# Tuning an antibody against FlbD, substitution by substitution

A proline sits in a short loop of the flagellar protein FlbD from Eubacteriales, offering a rigid, nonpolar ring right beside a charged aspartate. This tutorial follows an antibody Fv modelled against that loop and its surroundings. All structures and binding effects here are predictions from computer-built interfaces, not measurements.

Target: MIFLTKLDGKEFLLNELMIESVTETPDTVITLSNGHTYIVRESMKELQNKILEYNRRRRRFGRKAAADGQEPLT

Starting antibody: VH: QVQLVQSGAEMKKPGSSVKVSCKASGGTFSNSRIDWVRQAPGQGLEWMGGIYINYGYPKYAEKFQGRLTITADRATNTAYMELSSLRFEDTAIYYCARLKIIDNIPIHFDYWGQGTLVTVSS VL: DIVMTQSPLSLPVTPGEPASISCRSNQSPGSINGNTYLNWYLQRPGQSPQVLIYFVSNRAPGVPDRFSGSGSGTDFTLKISRVEAEDVGVYYCMQAGPGQYTFGPGTKVDIK

Here is the predicted structure of the unmutated complex.
Amino acid sequence: MIFLTKLDGKEFLLNELMIESVTETPDTVITLSNGHTYIVRESMKELQNKILEYNRRRRRFGRKAAADGQEPLT
Amino acid sequence: QVQLVQSGAEMKKPGSSVKVSCKASGGTFSNSRIDWVRQAPGQGLEWMGGIYINYGYPKYAEKFQGRLTITADRATNTAYMELSSLRFEDTAIYYCARLKIIDNIPIHFDYWGQGTLVTVSS
Amino acid sequence: DIVMTQSPLSLPVTPGEPASISCRSNQSPGSINGNTYLNWYLQRPGQSPQVLIYFVSNRAPGVPDRFSGSGSGTDFTLKISRVEAEDVGVYYCMQAGPGQYTFGPGTKVDIK
């Protein structure tokens, strides 16, 4: 889950696995796999960086759990 | 019902600035974006940028970054553009237009102002 | 940089006959929720632009059904099935791409 900012400045938490596409036309428009759309203040690059950072933290946490003999969550 | 009314023609010298207004009336503008498009004499249309009036949130074409400022006055539903460091090639008709947005999907420019002629000459 | 072209740049027409305008891009338009962001605008002499077609093929409210749009990828077409005198003006295609709107150079439609 990543924090994003709507046009009115309010934050919301998005399940990034549901993202089907992102375009910057010139608004950043996120289309979800369920057909819902969001216009967000973040640029497409900022969104990509948030997803990459989130995935890096998950992967590090999961690797640590696997090294302790625990099954990683996913 | 929606109407966009722009300020009058301007005569400017190179190196100066111009500020053009666009007053929106006759509708709901809570999600409205007002964009600026210019047209040099005998030339095509060129998108410059836009602003969400209620949020004061501007967008700019890269070409104009640094010398274009777009602002809004929410109380009067008026958008403004200010173009600085004017050159002869900035001589154009400047249009404002409303971007229609339905269910967070930007669609098209459905209403246009009458245009404002800006002439840059010595 | 997005480069758009239109063909022809000047199109003399006879009223009652069909007309066809091509729009081509070096890059596909942006897509929003499965809709390709390629629009058509008409600027009649001395007037502000007005929208004709949005998302490739949808007519804006009040636009006569003699106007139709089609295309995909980087190639798009506006057709007028039977040209009328009021159709004189300059036709612009427009795409939304990374960070901007880009208009084509325009096609001037005049009566022969």

Numbering is sequential along each chain. Antibody residues carry a VH or VL label, and unlabelled residues belong to the target.

At the start, the proline, P26, lies against VH R33, VH W47, VH K59 and VL Y101. The tyrosines of CDR-H2 cover L7, D8, D27 and R41, while CDR-H3 meets the strand residues V29, T37 and I39. Each trial modifies the running best, initially this antibody.

## Trial 1: VH R33K and VL G30N

VH R33 in CDR-H1 rests on P26 and forms a salt bridge with D27, while VL G30 in CDR-L1 has no stable contact. The variant is predicted to bind about as strongly, so the running best stays.

The lysine keeps the salt bridge but leaves P26, and the asparagine reaches T23 and T25. Either positive side chain seems able to serve D27.

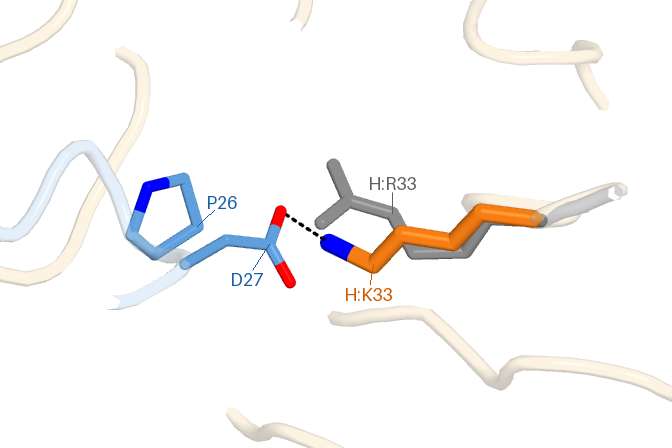
VH R33K beside P26 and D27, with the old side chain gray, the new one orange and target residues blue. These views use one predicted model apiece and draw its polar contacts as dashes; only those that persist from model to model count as bonds in the text.

## Trial 2: VL S31D/A96G

VL S31 in CDR-L1 grazes T23, and VL A96 in CDR-L3 sits against T25. If I had to sum up the prediction, it'd be "much worse."

The variant has no reliable pose to inspect. Glycine removes a packing methyl group and the aspartate might repel E24, so either could be responsible.

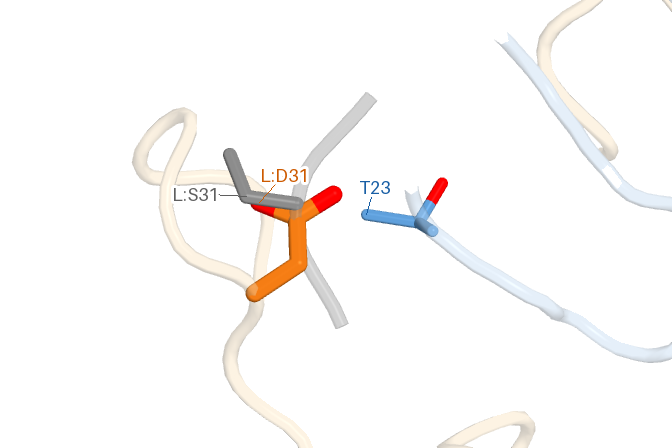
VL S31D near T23.

## Trial 3: VH P106R and VL A96L

VH P106 in CDR-H3 covers V29 and I39, and VL A96 meets T25. I'd call this pair a heavy loser for predicted binding.

No dependable placement emerges. Arginine plausibly suits the nonpolar patch poorly, and VL 96 may need a side chain close to alanine in size.

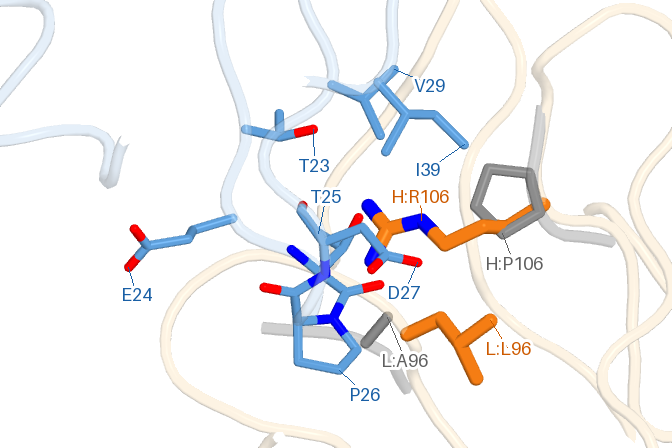
VH P106R and VL A96L laid onto the earlier pose, near T25, P26, V29 and I39.

## Trial 4: VH Y52F/Y57F

Both CDR-H2 tyrosines touch L7. VH Y52 also hydrogen-bonds to D27, and VH Y57 to the backbone of R41. When both hydroxyls are removed, modelled contact with the target should strengthen, and this becomes the running best.

The antibody shifts: VH F52 lies against L7 and R41, and VH F57 against R41 and E42. VH N31 gains a bond to the D8 backbone and VH I101 reaches L7, while VH Y55 leaves L7 and D8 and VH D103 loses its bond to T37. Shedding a hydroxyl may let the rings settle into a better arrangement, though neither substitution is tested alone.

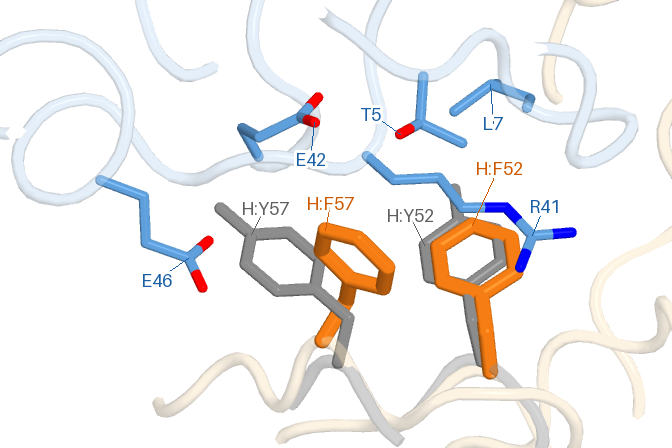
VH Y52F/Y57F near L7, R41 and E42, with the old antibody laid onto the new pose.

## Trial 5: VH F52E/K59Y

In CDR-H2, VH F52 contacts L7 and R41, and VH K59 contacts P26 and D27. The pair is expected to disfavor complex formation severely.

The pose is unresolved. Glutamate could in principle pair with R41, but it is a poor partner for L7. Removing the lysine's charge beside D27 may also hurt.

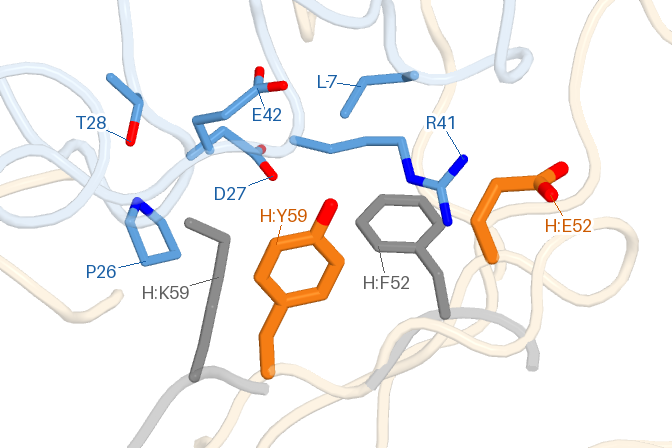
VH F52E/K59Y among L7, P26, D27 and R41.

## Trial 6: VL I32R/A96N

VL I32 in CDR-L1 lightly touches T25, V29 and I39, while VL A96 now only brushes T25 and P26. The expected effect on the antibody's hold: far looser.

No trustworthy complex is found. Even light contacts may leave little room for a charge or a larger polar group.

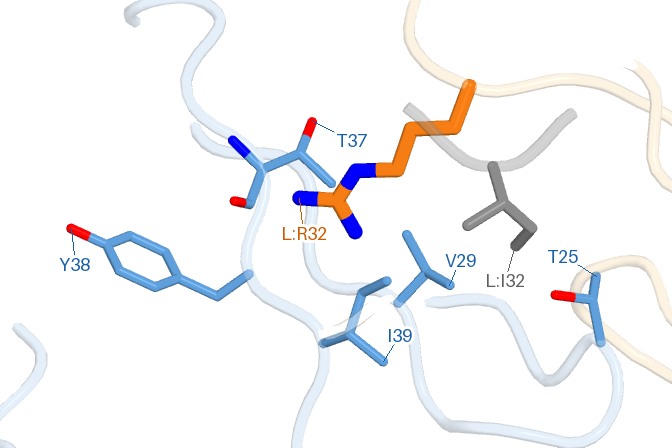
VL I32R laid onto the earlier pose, near T25, V29 and I39.

## Trial 7: VH N31R and VL G99Y

VH N31 in CDR-H1 bonds to the D8 backbone, and VL G99 in CDR-L3 pairs backbone to backbone with E24. The variant is predicted to bind less strongly.

Both bonds survive, the arginine's backbone bonds to R41, and the tyrosine covers E24 and M44. However, VL Y101 loses its bond to D27 and VH N104 its packing on D8. These indirect losses may outweigh the gains.

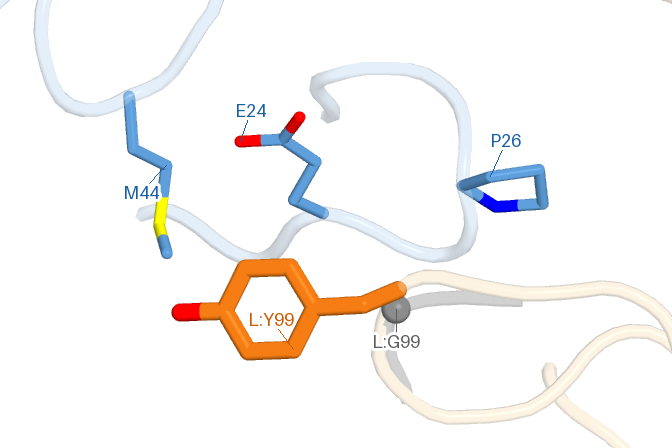
VL G99Y with E24, P26 and M44.

## Trial 8: VH I101A and VL G97V

VH I101 in CDR-H3 leans on L7, and VL G97 in CDR-L3 skims E24, T25 and P26. In brief, the forecast is "far worse."

The alanine loses L7, and the valine only grazes E24. The pose shifts, undoing the bond from VH N31 to D8 and the packing of VH F52 on R41. Lost nonpolar cover or crowding by the branched valine could explain the move.

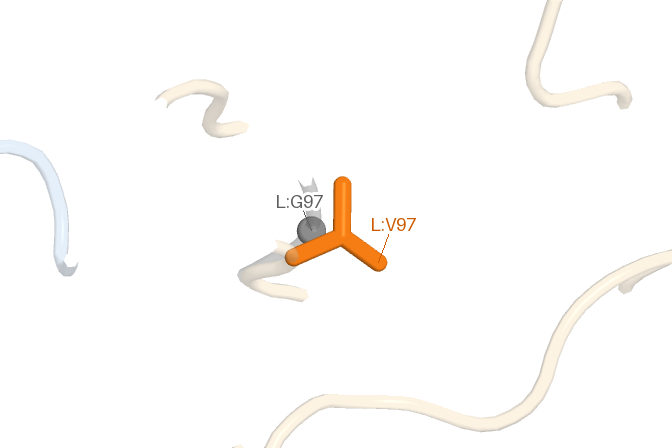
VL G97V with the old antibody laid onto the new pose and no target residue close enough to draw.

## Trial 9: VH N104S and VL Y101K

VH N104 in CDR-H3 touches K6 and bonds to the backbones of L7 and D8. VL Y101 in CDR-L3 covers P26 and bonds to D27. I'd expect this pair to be a loser for binding, by a wide margin.

No convincing pose results. Serine may be too short to replace the amide's bonds, and lysine offers P26 no ring.

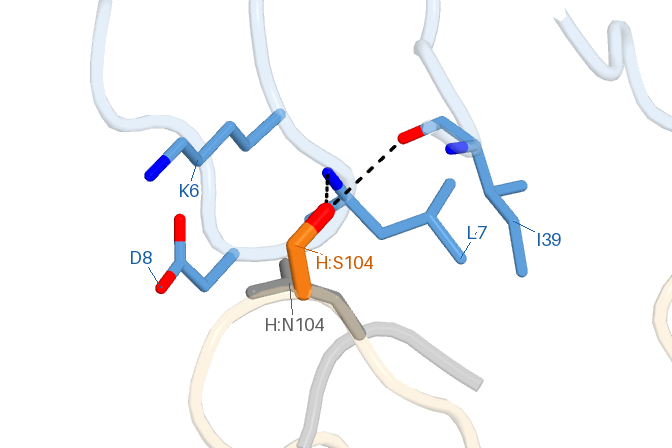
VH N104S beside K6, L7, D8 and I39.

## Trial 10: VH N104M/P106I

VH N104 holds the backbone of L7 and D8, while VH P106 now rests on L7. With these substitutions, predicted contact with the target weakens sharply.

The new contacts cannot be assigned. Methionine cannot reproduce the amide's hydrogen bonds, and replacing proline may loosen the shape of CDR-H3.

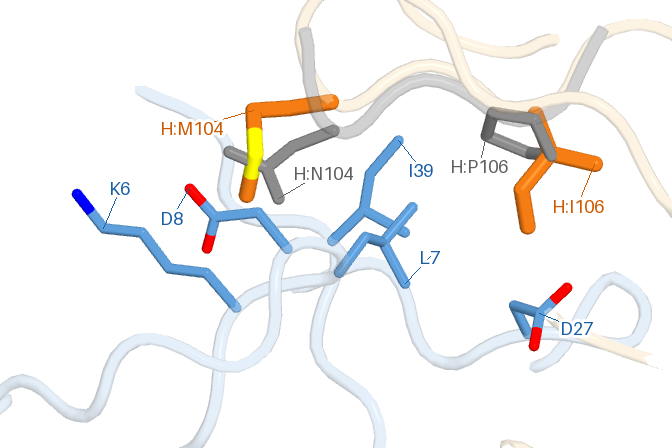
VH N104M/P106I near K6, L7, D8 and I39.

## Trial 11: VL G99D/Y101L

VL G99 bonds to the E24 backbone, and VL Y101 engages P26 and D27. As modelled, these substitutions work strongly against complex formation.

The antibody finds no clear position. Aspartate may repel E24, while leucine has no hydroxyl for D27.

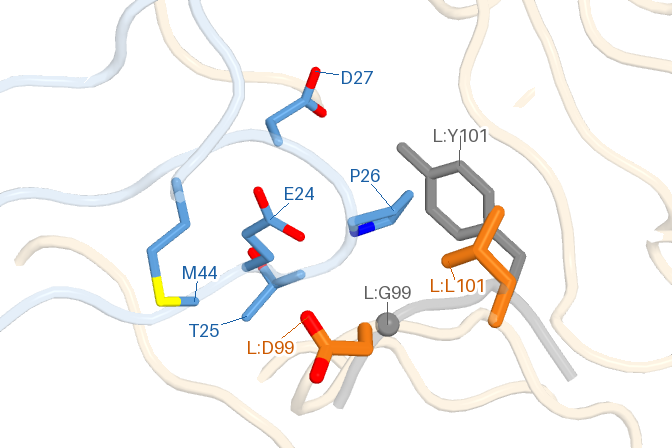
VL G99D/Y101L along E24, T25, P26 and D27.

## Trial 12: VH K59T and VL G99W

VH K59 lies against P26 and D27, and VL G99 pairs with the E24 backbone. The computed effect on the antibody's grip: much looser.

The tryptophan keeps the backbone bond and adds packing on E24 and M44, but the threonine makes no lasting contact. Losing the lysine's reach is a plausible cost, although the bulky ring may contribute.

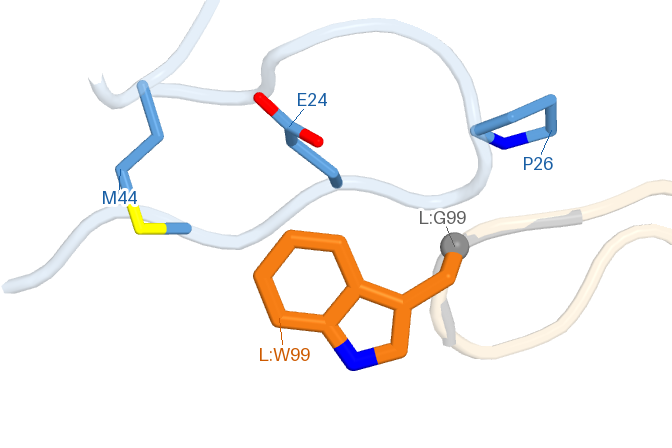
VL G99W with E24, P26 and M44.

## Trial 13: VH F52L/L99Y

VH F52 sits against L7 and R41, and VH L99 in CDR-H3 just reaches D27. The variant is expected to bind far less strongly.

Its pose is too uncertain to read. Leucine lacks a flat face for R41, and tyrosine may crowd the base of CDR-H3.

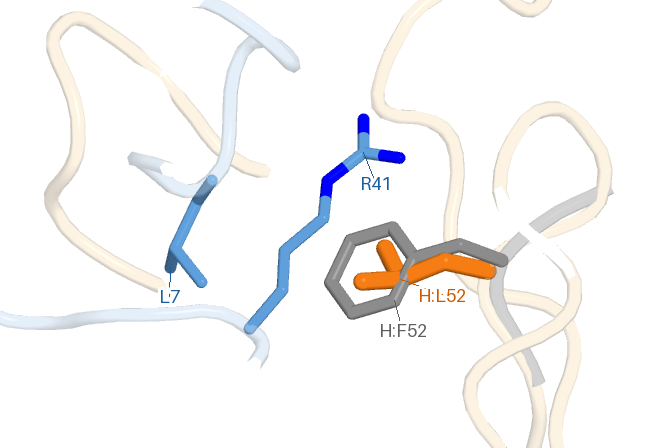
VH F52L laid onto the earlier pose, beside L7 and R41.

## Trial 14: VH F52L and VL G99Y

Two earlier substitutions are recombined, replacing the ring on L7 and R41 and the glycine bonded to E24. In a word, the prediction is "worse."

The leucine keeps L7 but loses R41, and the tyrosine again covers E24 and M44. VH N31 and VH N104 lose their bonds to the D8 backbone. The drop is milder than in trial 13, hinting that VH L99Y carries a cost of its own.

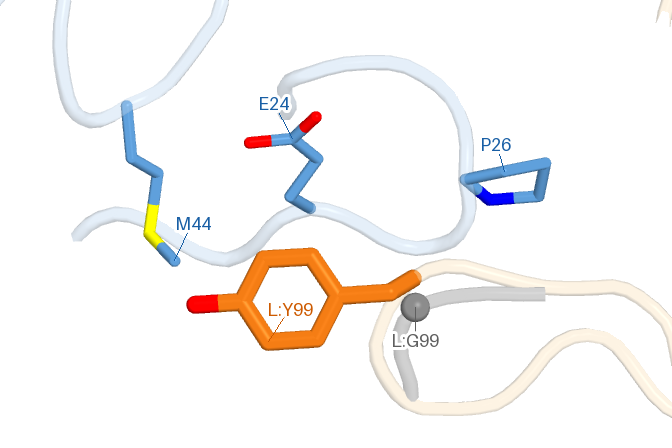
VL G99Y beside E24, P26 and M44.

## Trial 15: VH F57Y and VL G30P

VH F57 contacts R41 and E42, while VL G30 has no steady partner. I'd call this pair a predicted winner for binding, and it becomes the running best.

The restored tyrosine extends to the helix residue E46, the proline brushes T25, and VH P106 gains I39. Proline may steady CDR-L1, or the hydroxyl may suit the polar surface. The result also suggests that VH Y52F is the useful half of trial 4.

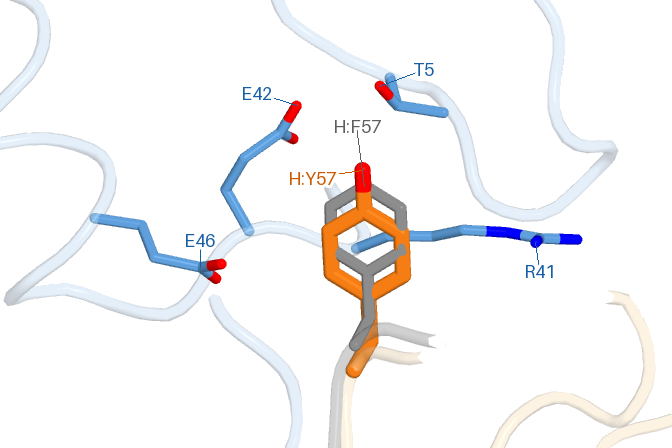
VH F57Y among T5, R41, E42 and E46.

## Trial 16: VL G97N/Y101F

VL G97 skims E24 through P26, and VL Y101 covers P26 while bonding to D27. When both are replaced, modelled contact with the target should weaken.

The asparagine adds no contact. The phenylalanine keeps P26 but cannot bond to D27, and VL I32 slips off V29 and I39. The missing hydroxyl is the simplest explanation, though it is not isolated.

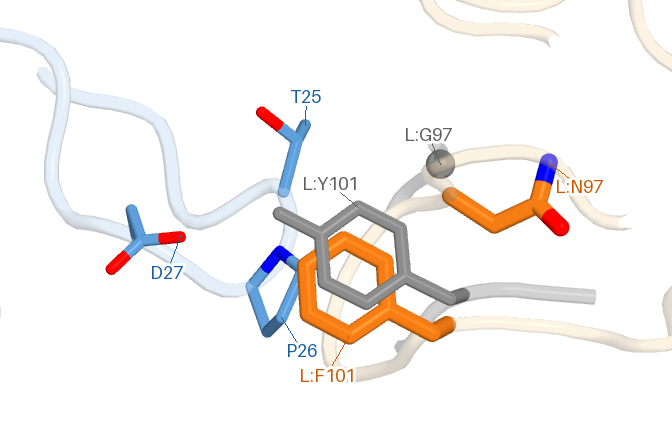
VL G97N/Y101F near T25, P26 and D27.

## Trial 17: VH Y55D and VL G97A

VH Y55 in CDR-H2 has no stable contact in the running best, and VL G97 lightly touches E24 through P26. The pair is predicted to favor complex formation, and the variant becomes the running best.

The aspartate forms a salt bridge with R41, plausibly putting an idle position to work. The alanine still only skims the target, but VL P30 and VL A96 settle against T25, so it may help by shaping its loop.

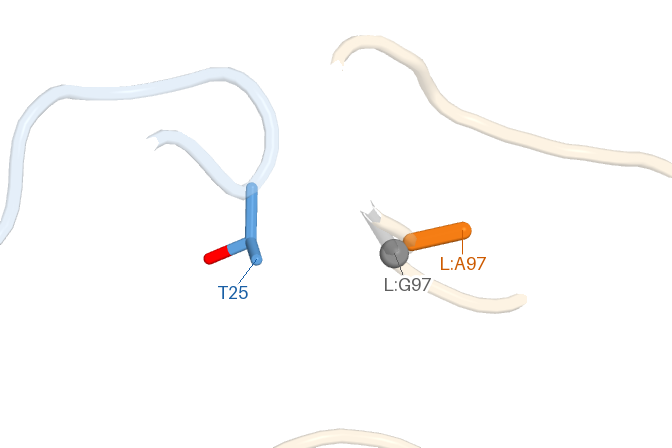
VL G97A near T25.

## Trial 18: VH Y57L/L99F

VH Y57 now bonds to T5 and spans R41, E42 and E46, while VH L99 grazes D27. The expected effect on the antibody's hold: looser.

The new leucine retains only a faint touch on E46, and the phenylalanine finds no steady partner. VH K59 also loses its packing on P26. Giving up the tyrosine's broad face and hydroxyl probably explains much of the decline.

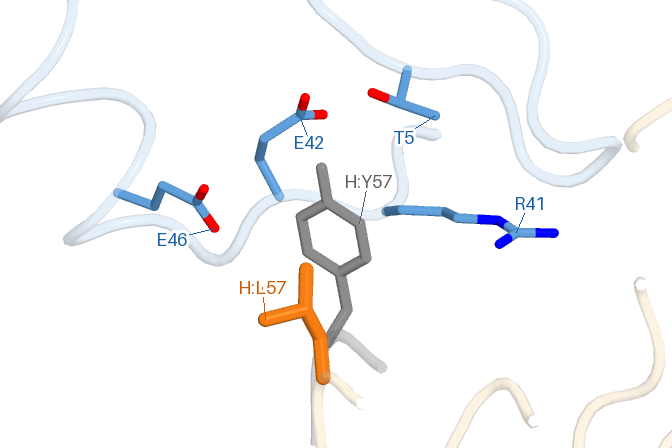
VH Y57L among T5, R41, E42 and E46.

## What FlbD wants from a binder

The overall best design comes from trial 17 and carries VH Y52F/Y55D and VL G30P/G97A. It is predicted to bind far better than the starting antibody, with a confidently modelled interface.

Final antibody: VH: QVQLVQSGAEMKKPGSSVKVSCKASGGTFSNSRIDWVRQAPGQGLEWMGGIFINDGYPKYAEKFQGRLTITADRATNTAYMELSSLRFEDTAIYYCARLKIIDNIPIHFDYWGQGTLVTVSS VL: DIVMTQSPLSLPVTPGEPASISCRSNQSPPSINGNTYLNWYLQRPGQSPQVLIYFVSNRAPGVPDRFSGSGSGTDFTLKISRVEAEDVGVYYCMQAAPGQYTFGPGTKVDIK

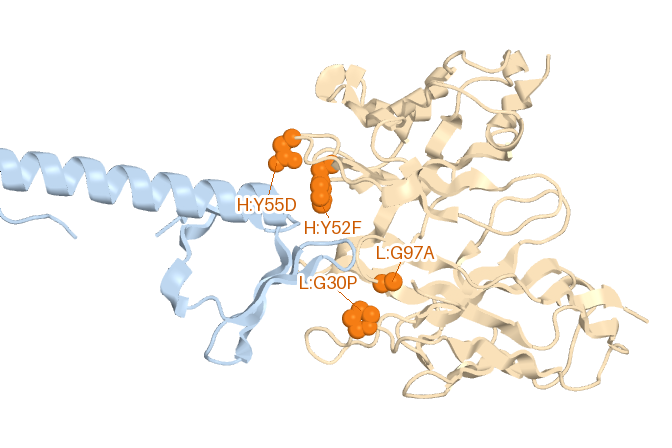
The whole final complex, with FlbD pale blue, the antibody pale orange and side chains that differ from the start as orange spheres.

Around P26 and D27, the predictions favor aromatic cover with polar partners. VH W47, VH K59 and VL Y101 surround the proline, while a positive charge at VH 33 and the hydroxyl of VL Y101 serve the aspartate.

Around L7, they favor nonpolar packing from VH F52, VH I101 and VH P106, with the amides of VH N31 and VH N104 bonding to the neighboring backbone. R41 is best served by phenylalanine at VH 52, an acid at VH 55 and tyrosine at VH 57. Near T25, compact residues fare best: proline at VL 30, alanine at VL 96 and VL 97, and glycine at VL 99.

Because the substitutions come in pairs, these individual preferences remain inferences. Taken together, the predictions favor keeping charges off the nonpolar contacts with L7, V29 and I39, preserving the bonds to D8 and D27, and avoiding large additions to CDR-L3, even ones that touch more of the target.